An exposed β-strand poses a double problem for a binder: its backbone needs hydrogen-bond partners, while its side chains need a surface that suits their shape and charge. This site on Immunity protein 8 combined such a strand with hydrophobic side chains and several acidic ones on the neighbouring helix and loops. The binder was a 126-residue nanobody, numbered here sequentially and not by an antibody scheme. All structures and effects on binding came from a prediction model, and none was measured in the laboratory.

Target sequence: MKANLKALWSDHFLLEEFAPPENDNFSLWIELSIGVHDEEGADYFRVQICTPEWLCKHQWVPELMRHTLLVRKYDLDEIQKTIIDYIDQCEGDDWMEIAQKLSRVFAWEYEDYQA

Starting nanobody: QVQLVESGGGLVQAGGSLRLSCAVSGRLSSSHLSGWFRQAPGKEREFVATIHQSDGKTLYADSVKGRFTISRDTAKNMVFLQMNSLKIEDTALYYCAVTRGIPLEVTSREGLYNYWGQGTQVTVSS

Predicted structure:
């Protein structure tokens, strides 16, 4: 059983039009719809796309970091390819197994963040 | 805000034709999908057809292939559903819907359509 990316978007920007003032200093959360290949169902995941310079300017206290894709610049094609390449590696016997592998990298909507 | 307004529903005899229209307002990705779904009384909402705005690729439900044609007018931000050879089982409330994000494929998946119209009634009589 394999997964594929069904869609991606941002709540704040049209991804094709995002143009950070500094190409090496930005952060952007991207929403992902990922489901079983050739099936209708999908779950929502999130990933933060950011640059090392952004982290240097905004991360002044220790934080455990998850669900982050580091890039040197905003390049939507490269971002999509990187995300798709990882999703293609996440095989399993059922959706739960696949979703758990995806959640190692992406923030899964059913991942328990509540204490 | 994205708003969708359907029109063109009505009463039509079996074997007849009807053209539905959907006016879309607001900012959307140039790559979004615009689709039609329908819901008959007491049934689940089902996919009818969708069209990719930038390249015109389409997907149809098997039950409407060859009878319905989806089209778009990108200059006017409108989507149309030409329904020919109508059957009694086509009776339903027809919804226009559009996707929020960048879809990687044309899809019948209802959950990817984030904005919905109020629906327009199509009634096919014998």
């Amino acid at each position: 059983m394999k997964a594929n990316l069904k869609a991606l978007w941002s709540d704040h920007f049209l991804l094709e039009e995002f143009a950070p003032p500094e190409n090496d200093n930005f952060s952007l959360w991207i929403e992902l719809s990922i489901g079983v290949h050739d099936e209708e169902g999908a779950d929502y995941f999130r990933v933060q796309i950011c640059t090392p310079e952004w982290l240097c300017k905004h991360q002044w206290v220790p934080e455990l970091m998850r669900h982050t894709l580091l890039v040197r610049k905003y390049d939507l094609d490269e971002i999509q390819k990187t995300i798709i390449d990882y999703i293609d590696q996440c095989e399993g016997d059922d959706w739960m197994e696949i979703a758990q592998k995806l959640s190692r990298v992406f923030a899964w909507e059913y991942e328990d963040y509540q204490a | 805000q994205v708003q969708l307004v359907e029109s063109g529903g009505g009463l039509v005899q079996a074997g007849g034709s009807l053209r539905l229209s959907c006016a879309v307002s607001g900012r959307l990705s140039s790559s979004h999908l615009s689709g039609w779904f329908r819901q008959a009384p007491g049934k689940e909402r089902e996919f009818v057809a969708t069209i990719h705005q930038s390249d015109g690729k389409t997907l149809y439900a098997d039950s409407v292939k060859g009878r319905f044609t989806i089209s778009r007018d990108t200059a006017k931000n409108m989507v149309f559903l030409q329904m020919n050879s109508l059957k009694i089982e086509d009776t339903a409330l027809y919804y226009c819907a559009v996707t929020r994000g960048i879809p990687l494929e044309v899809t019948s998946r209802e959950g990817l359509y984030n904005y919905w119209g109020q629906g327009t009634q199509v009634t096919v009589s014998s």

At the start, the binder's CDR3 lay along the target strand, with Ile102 and Leu104 making backbone hydrogen bonds to target Leu8 and Lys6. CDR1 reached the target's helical Glu16 and Glu17. Each mutant was made from, and compared with, the best design so far, called the reference.

## Mutant 1: R100W/N114D

In CDR3, Arg100 packed against target Trp9 and Asp11 and formed a salt bridge with the latter, while Asn114 had no steady contact. The double replacement was predicted to boost binding, and it became the reference. Trp100 packed on target Trp9 and Leu14 and hydrogen-bonded to the Ser10 backbone, and binder Glu105 gained a hydrogen bond to target Asn4. Asp114 made no steady contact either. Burying an indole plausibly outweighed an exposed salt bridge, although neither replacement was tested alone.

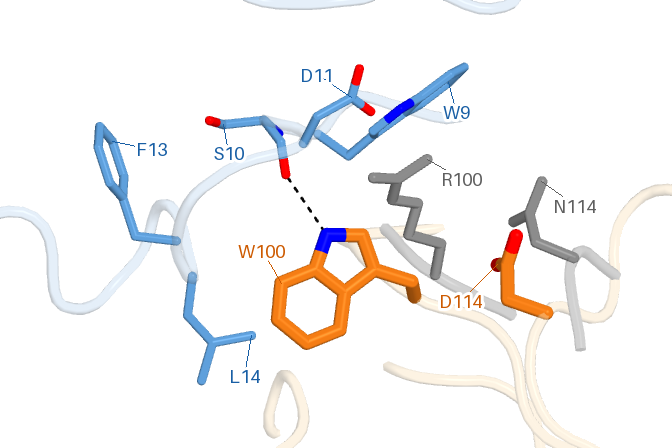
R100W/N114D near target Trp9, Ser10, Asp11 and Leu14, with old side chains gray, new ones orange and target residues blue. In every panel, a dashed line is a polar contact in that particular model; some don't hold up in repeat predictions, and the text doesn't count them.

## Mutant 2: S29H/S108K

Both serines hydrogen-bonded to target glutamates, Ser29 of CDR1 to Glu16 and Ser108 of CDR3 to Glu40. The predicted effect of replacing them was strongly negative. The model could not place the binder reliably, so the cause was uncertain, but larger side chains may not have fitted where small hydroxyls had served.

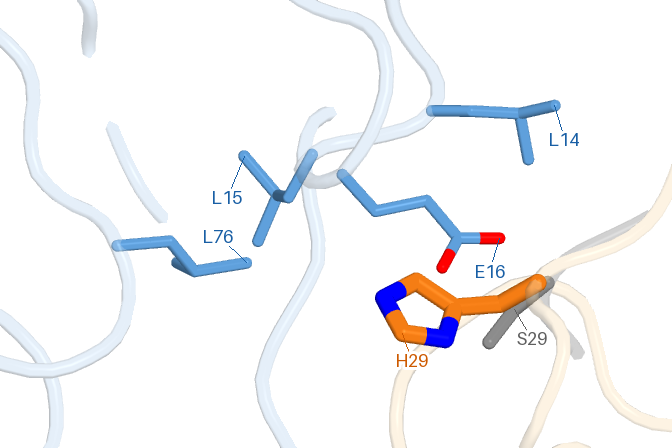
S29H beside target Leu14, Leu15 and Glu16.

## Mutant 3: S29H/L104D

Here the histidine replacement at Ser29, the partner of target Glu16, accompanied a change to Leu104, which packed on target Leu5 and Lys6. This pair was predicted to diminish binding sharply. No dependable pose emerged. A carboxylate would be costly to bury where a leucine had packed, though His29 could also have been responsible.

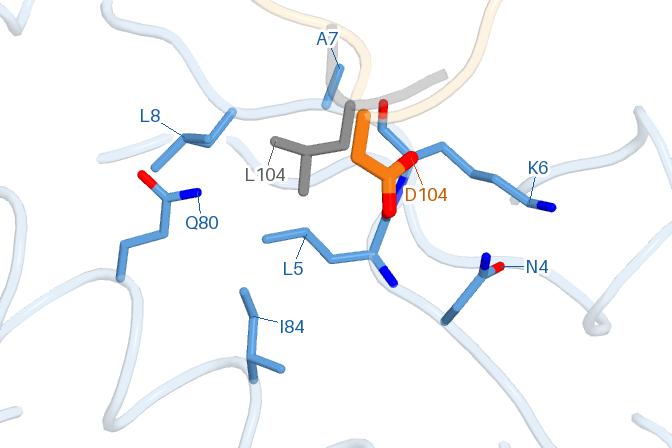
L104D, overlaid on the reference pose, with target Leu5, Lys6, Ala7 and Leu8.

## Mutant 4: L59R/L104R

Leu59 of CDR2 only grazed target Glu40, whereas Leu104 sat against Leu5 and Lys6 on the target strand. With arginine at both positions, the predicted effect was large and negative, and the binding mode was unresolved. Arg104 would have brought charge to a hydrophobic contact, close to a target lysine. The share due to Arg59 remained unknown.

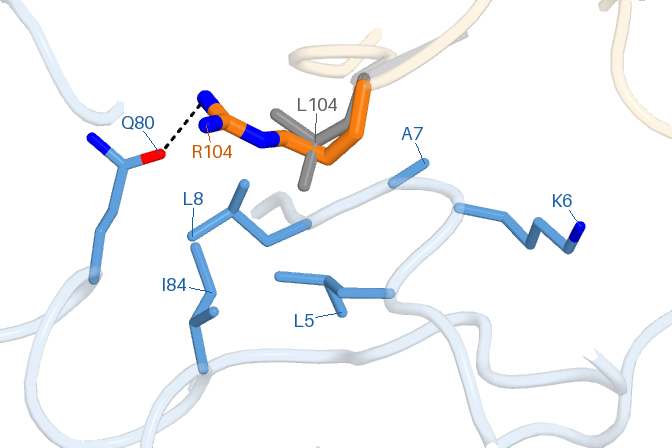
L104R next to target Leu5, Lys6 and Leu8.

## Mutant 5: S29T

This replacement added one methyl group to the serine that hydrogen-bonded to target Glu16. It was predicted to diminish binding, and the model no longer settled on a pose. Since threonine retains a hydroxyl, the difficulty probably lay in its extra bulk or branching.

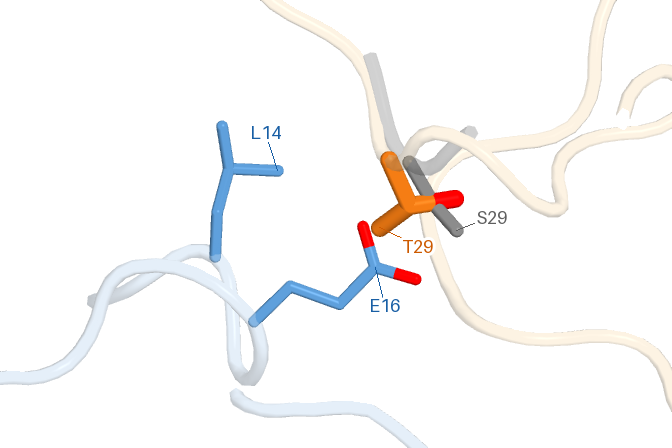
S29T with target Leu14 and Glu16.

## Mutant 6: E105R

Glu105 of CDR3 packed on target Lys6, formed a salt bridge with it and hydrogen-bonded to Asn4. Reversing its charge had a negative predicted effect. The complex was too uncertain to read contacts from, but attraction to Lys6 had presumably turned into repulsion, despite the target's overall acidity.

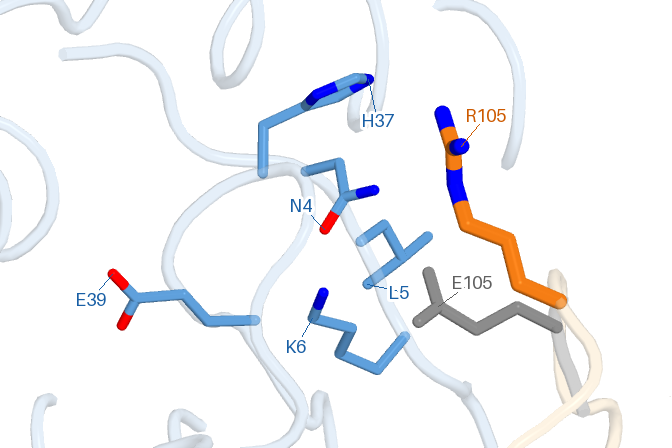
E105R near target Asn4, Lys6, His37 and Glu39.

## Mutant 7: L104Y/S108N

Leu104 rested on target Leu5 and Lys6, and Ser108 hydrogen-bonded to Glu40. Replacing both was predicted to diminish binding greatly, and it left no trustworthy pose. Neither new residue was charged, so shape was a plausible culprit: tyrosine may have crowded the strand, or asparagine may have missed the serine's geometry.

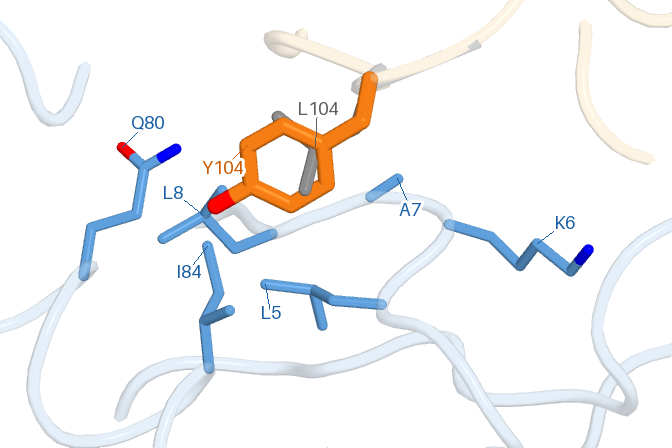
L104Y, superimposed on the reference pose, with target Leu5, Lys6 and Leu8.

## Mutant 8: P103Y

Pro103 lay between the two strand-pairing residues of CDR3 and made only glancing contact with target Lys6 and Ala7. Tyrosine here was predicted to boost binding greatly, and the mutant became the reference. Tyr103 packed on Ala7, while the hydrogen bond from binder Glu105 to target Asn4 disappeared. Alanine's small side chain probably left room for a ring to cover it, and removing proline may also have let the backbone pair more comfortably.

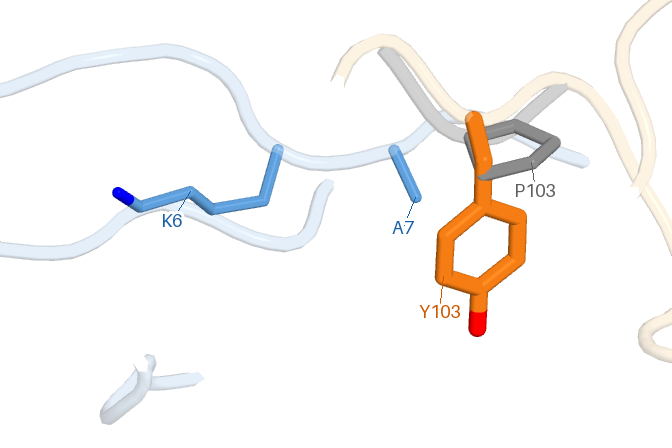
P103Y alongside target Lys6 and Ala7.

## Mutant 9: R27F/G101W

Arg27 of CDR1 formed a salt bridge with target Glu17, and Gly101 of CDR3 scarcely met Leu8 and Trp9. The predicted effect of the two aromatic replacements was strongly negative, with no reliable placement of the binder. Phenylalanine could not keep the ion pair, and tryptophan may have lacked room or disturbed a backbone shape that needed glycine.

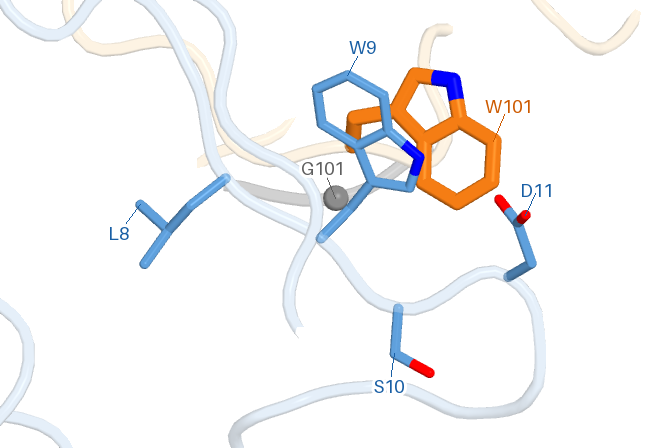
G101W, laid onto the reference pose, with target Leu8, Trp9, Ser10 and Asp11.

## Mutant 10: I102V

Besides its backbone bond to target Leu8, Ile102 packed on Leu8, Leu15 and Glu16. Shortening it by one carbon was predicted to diminish binding. Val102 kept both interactions with Leu8 but lost Leu15 and Glu16, suggesting that isoleucine's reach from the strand to the helix mattered.

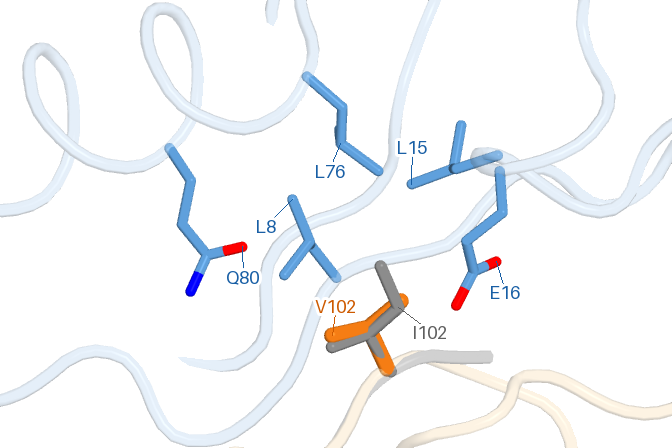
I102V among target Leu8, Leu15 and Glu16.

## Mutant 11: S30Y/I102W

Ser30 of CDR1 only brushed target Glu16, while Ile102 nestled among Leu8, Leu15 and Glu16. Enlarging both had a large negative predicted effect, and the pose became uncertain. An indole may have overfilled the space that valine underfilled, although Tyr30 could have contributed.

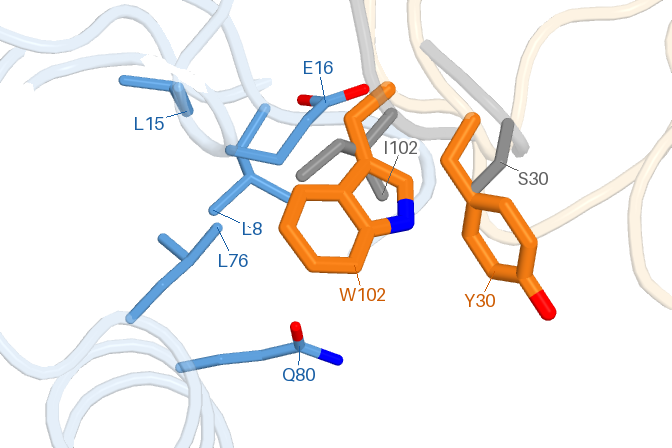
S30Y/I102W with target Leu8, Leu15, Glu16 and Leu76.

## Mutant 12: L28R

Leu28 of CDR1 had marginal contact with target Leu14. Arginine in its place was predicted to diminish binding. Arg28 was just as peripheral, and the neighbouring binder Arg27 gained packing on Leu14, so the contacts did not explain the loss.

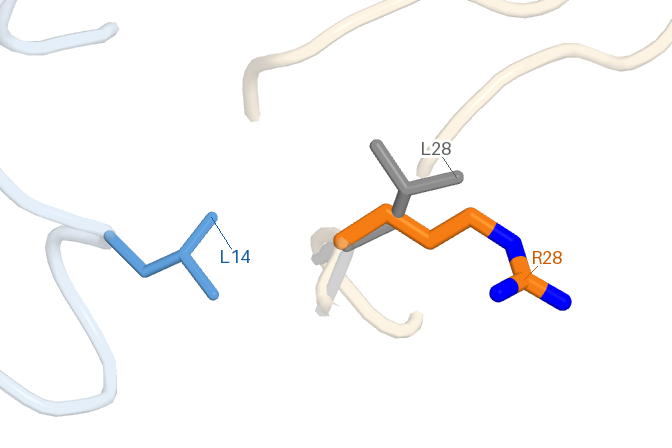
L28R near target Leu14.

## Mutant 13: R27K

This replacement exchanged the cation in the salt bridge between binder Arg27 and target Glu17. The predicted effect was essentially neutral, and the reference stayed as it was. Lys27 preserved the bridge and packed on Glu17, which suggested that either long, positive side chain would serve.

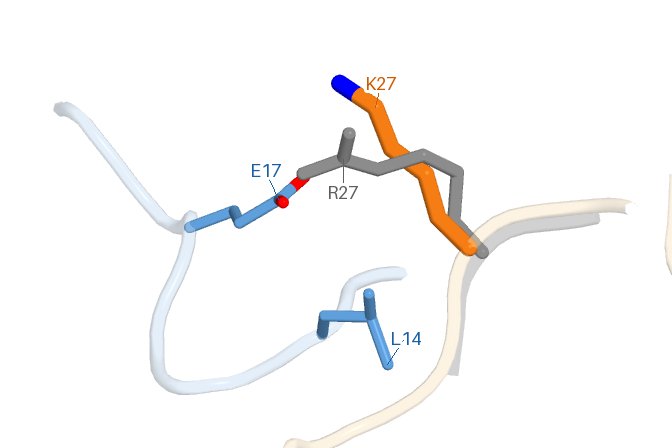
R27K with target Leu14 and Glu17.

## Mutant 14: L104S/L112W

Leu104 still packed on target Leu5 and Lys6, while Leu112 of CDR3 by now lay just within reach of Tyr44. Together the replacements were predicted to diminish binding severely. Ser104 kept the main-chain pairing and added hydrogen bonds to the Leu5 and Lys6 backbone, but lost the packing. Trp112 packed on target Lys6 and Ala42. The new polar bonds probably failed to repay the lost hydrophobic contact, though the tryptophan may also have been a burden.

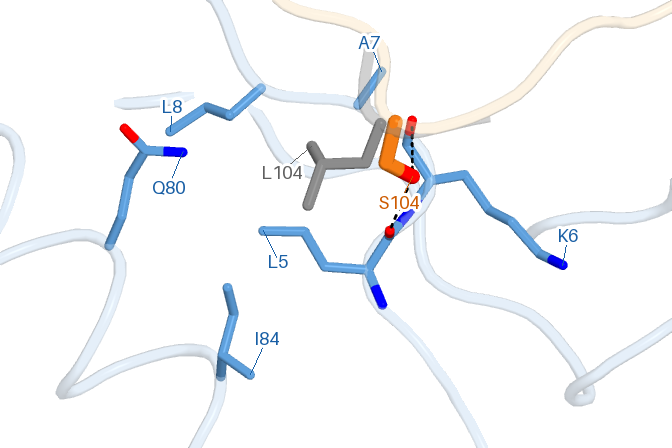
L104S against target Leu5, Lys6 and Ala7.

## Mutant 15: Y103W/L112E

Tyr103 covered target Ala7, and Leu112 had only slight contact with Tyr44. The predicted effect of this pair was positive, making it the new reference. Trp103 continued to pack on Ala7, and Glu112 hydrogen-bonded to Tyr44. A broader ring and an acceptor for the phenolic hydroxyl were both plausible gains, but their contributions could not be separated.

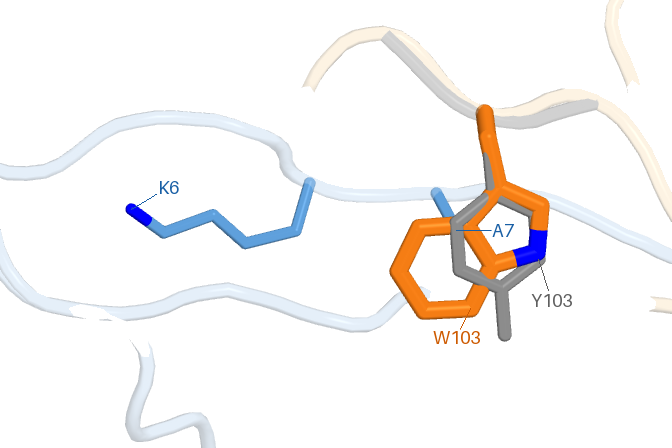
Y103W beside target Lys6 and Ala7.

## Mutant 16: R27F/S29V

Arg27 and Ser29 supplied CDR1's polar links to target Glu17 and Glu16. Making both hydrophobic was predicted to diminish binding by a wide margin. Phe27 packed on target Leu14, and Val29 on Leu14 and Glu16, but the salt bridge and hydrogen bond were gone. Binder Trp100 also lost the packing it had by then made on target Phe13. The added nonpolar contact apparently did not compensate for leaving two carboxylates without their partners.

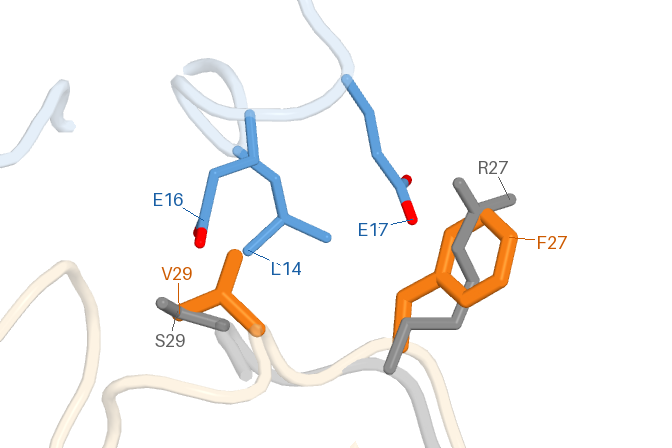
R27F/S29V with target Leu14, Glu16 and Glu17.

## What the target wanted

The best design was mutant 15, which carried R100W/P103W/L112E/N114D relative to the start. It was predicted to boost binding greatly over the starting nanobody, and its interface was modelled with confidence.

Final nanobody: QVQLVESGGGLVQAGGSLRLSCAVSGRLSSSHLSGWFRQAPGKEREFVATIHQSDGKTLYADSVKGRFTISRDTAKNMVFLQMNSLKIEDTALYYCAVTWGIWLEVTSREGEYDYWGQGTQVTVSS

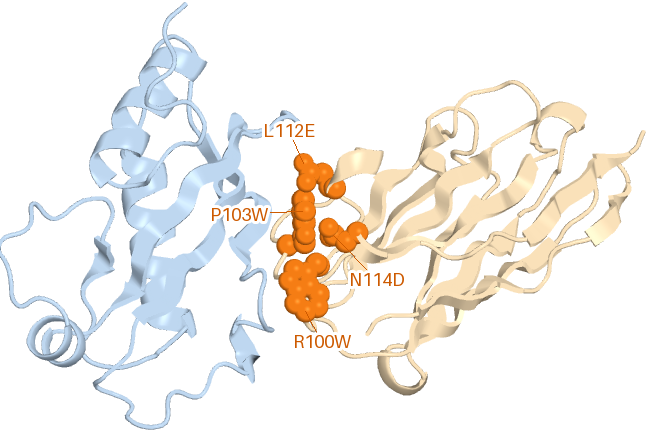
The whole final complex, with the target pale blue, the binder pale orange and side chains differing from the start as orange spheres.

The predictions favored a CDR3 paired with the target strand through the backbones of Ile102 and Leu104, with medium-sized aliphatic side chains at both positions. Isoleucine reached the target helix where valine fell short, and every mutant that replaced Leu104 fared much worse, though always with a second change. Aromatic rings suited binder position 103, over target Ala7, and apparently position 100, against Trp9, Phe13 and Leu14.

Around this core, the predictions favored polar partners matched to individual target residues: arginine or lysine at binder position 27 for Glu17, serine at 29 for Glu16, and glutamate at 105 for Lys6. In the final model, binder Thr107, Ser108 and Arg109 also engaged target Glu40, and Glu112 engaged Tyr44. The predictions argued against enlarging Ser29, placing a cation at 28 or 105, and trading CDR1's polar bonds for hydrophobic contact. On the weaker evidence of double mutants, they also disfavored bulky rings at 101, 102 and 104.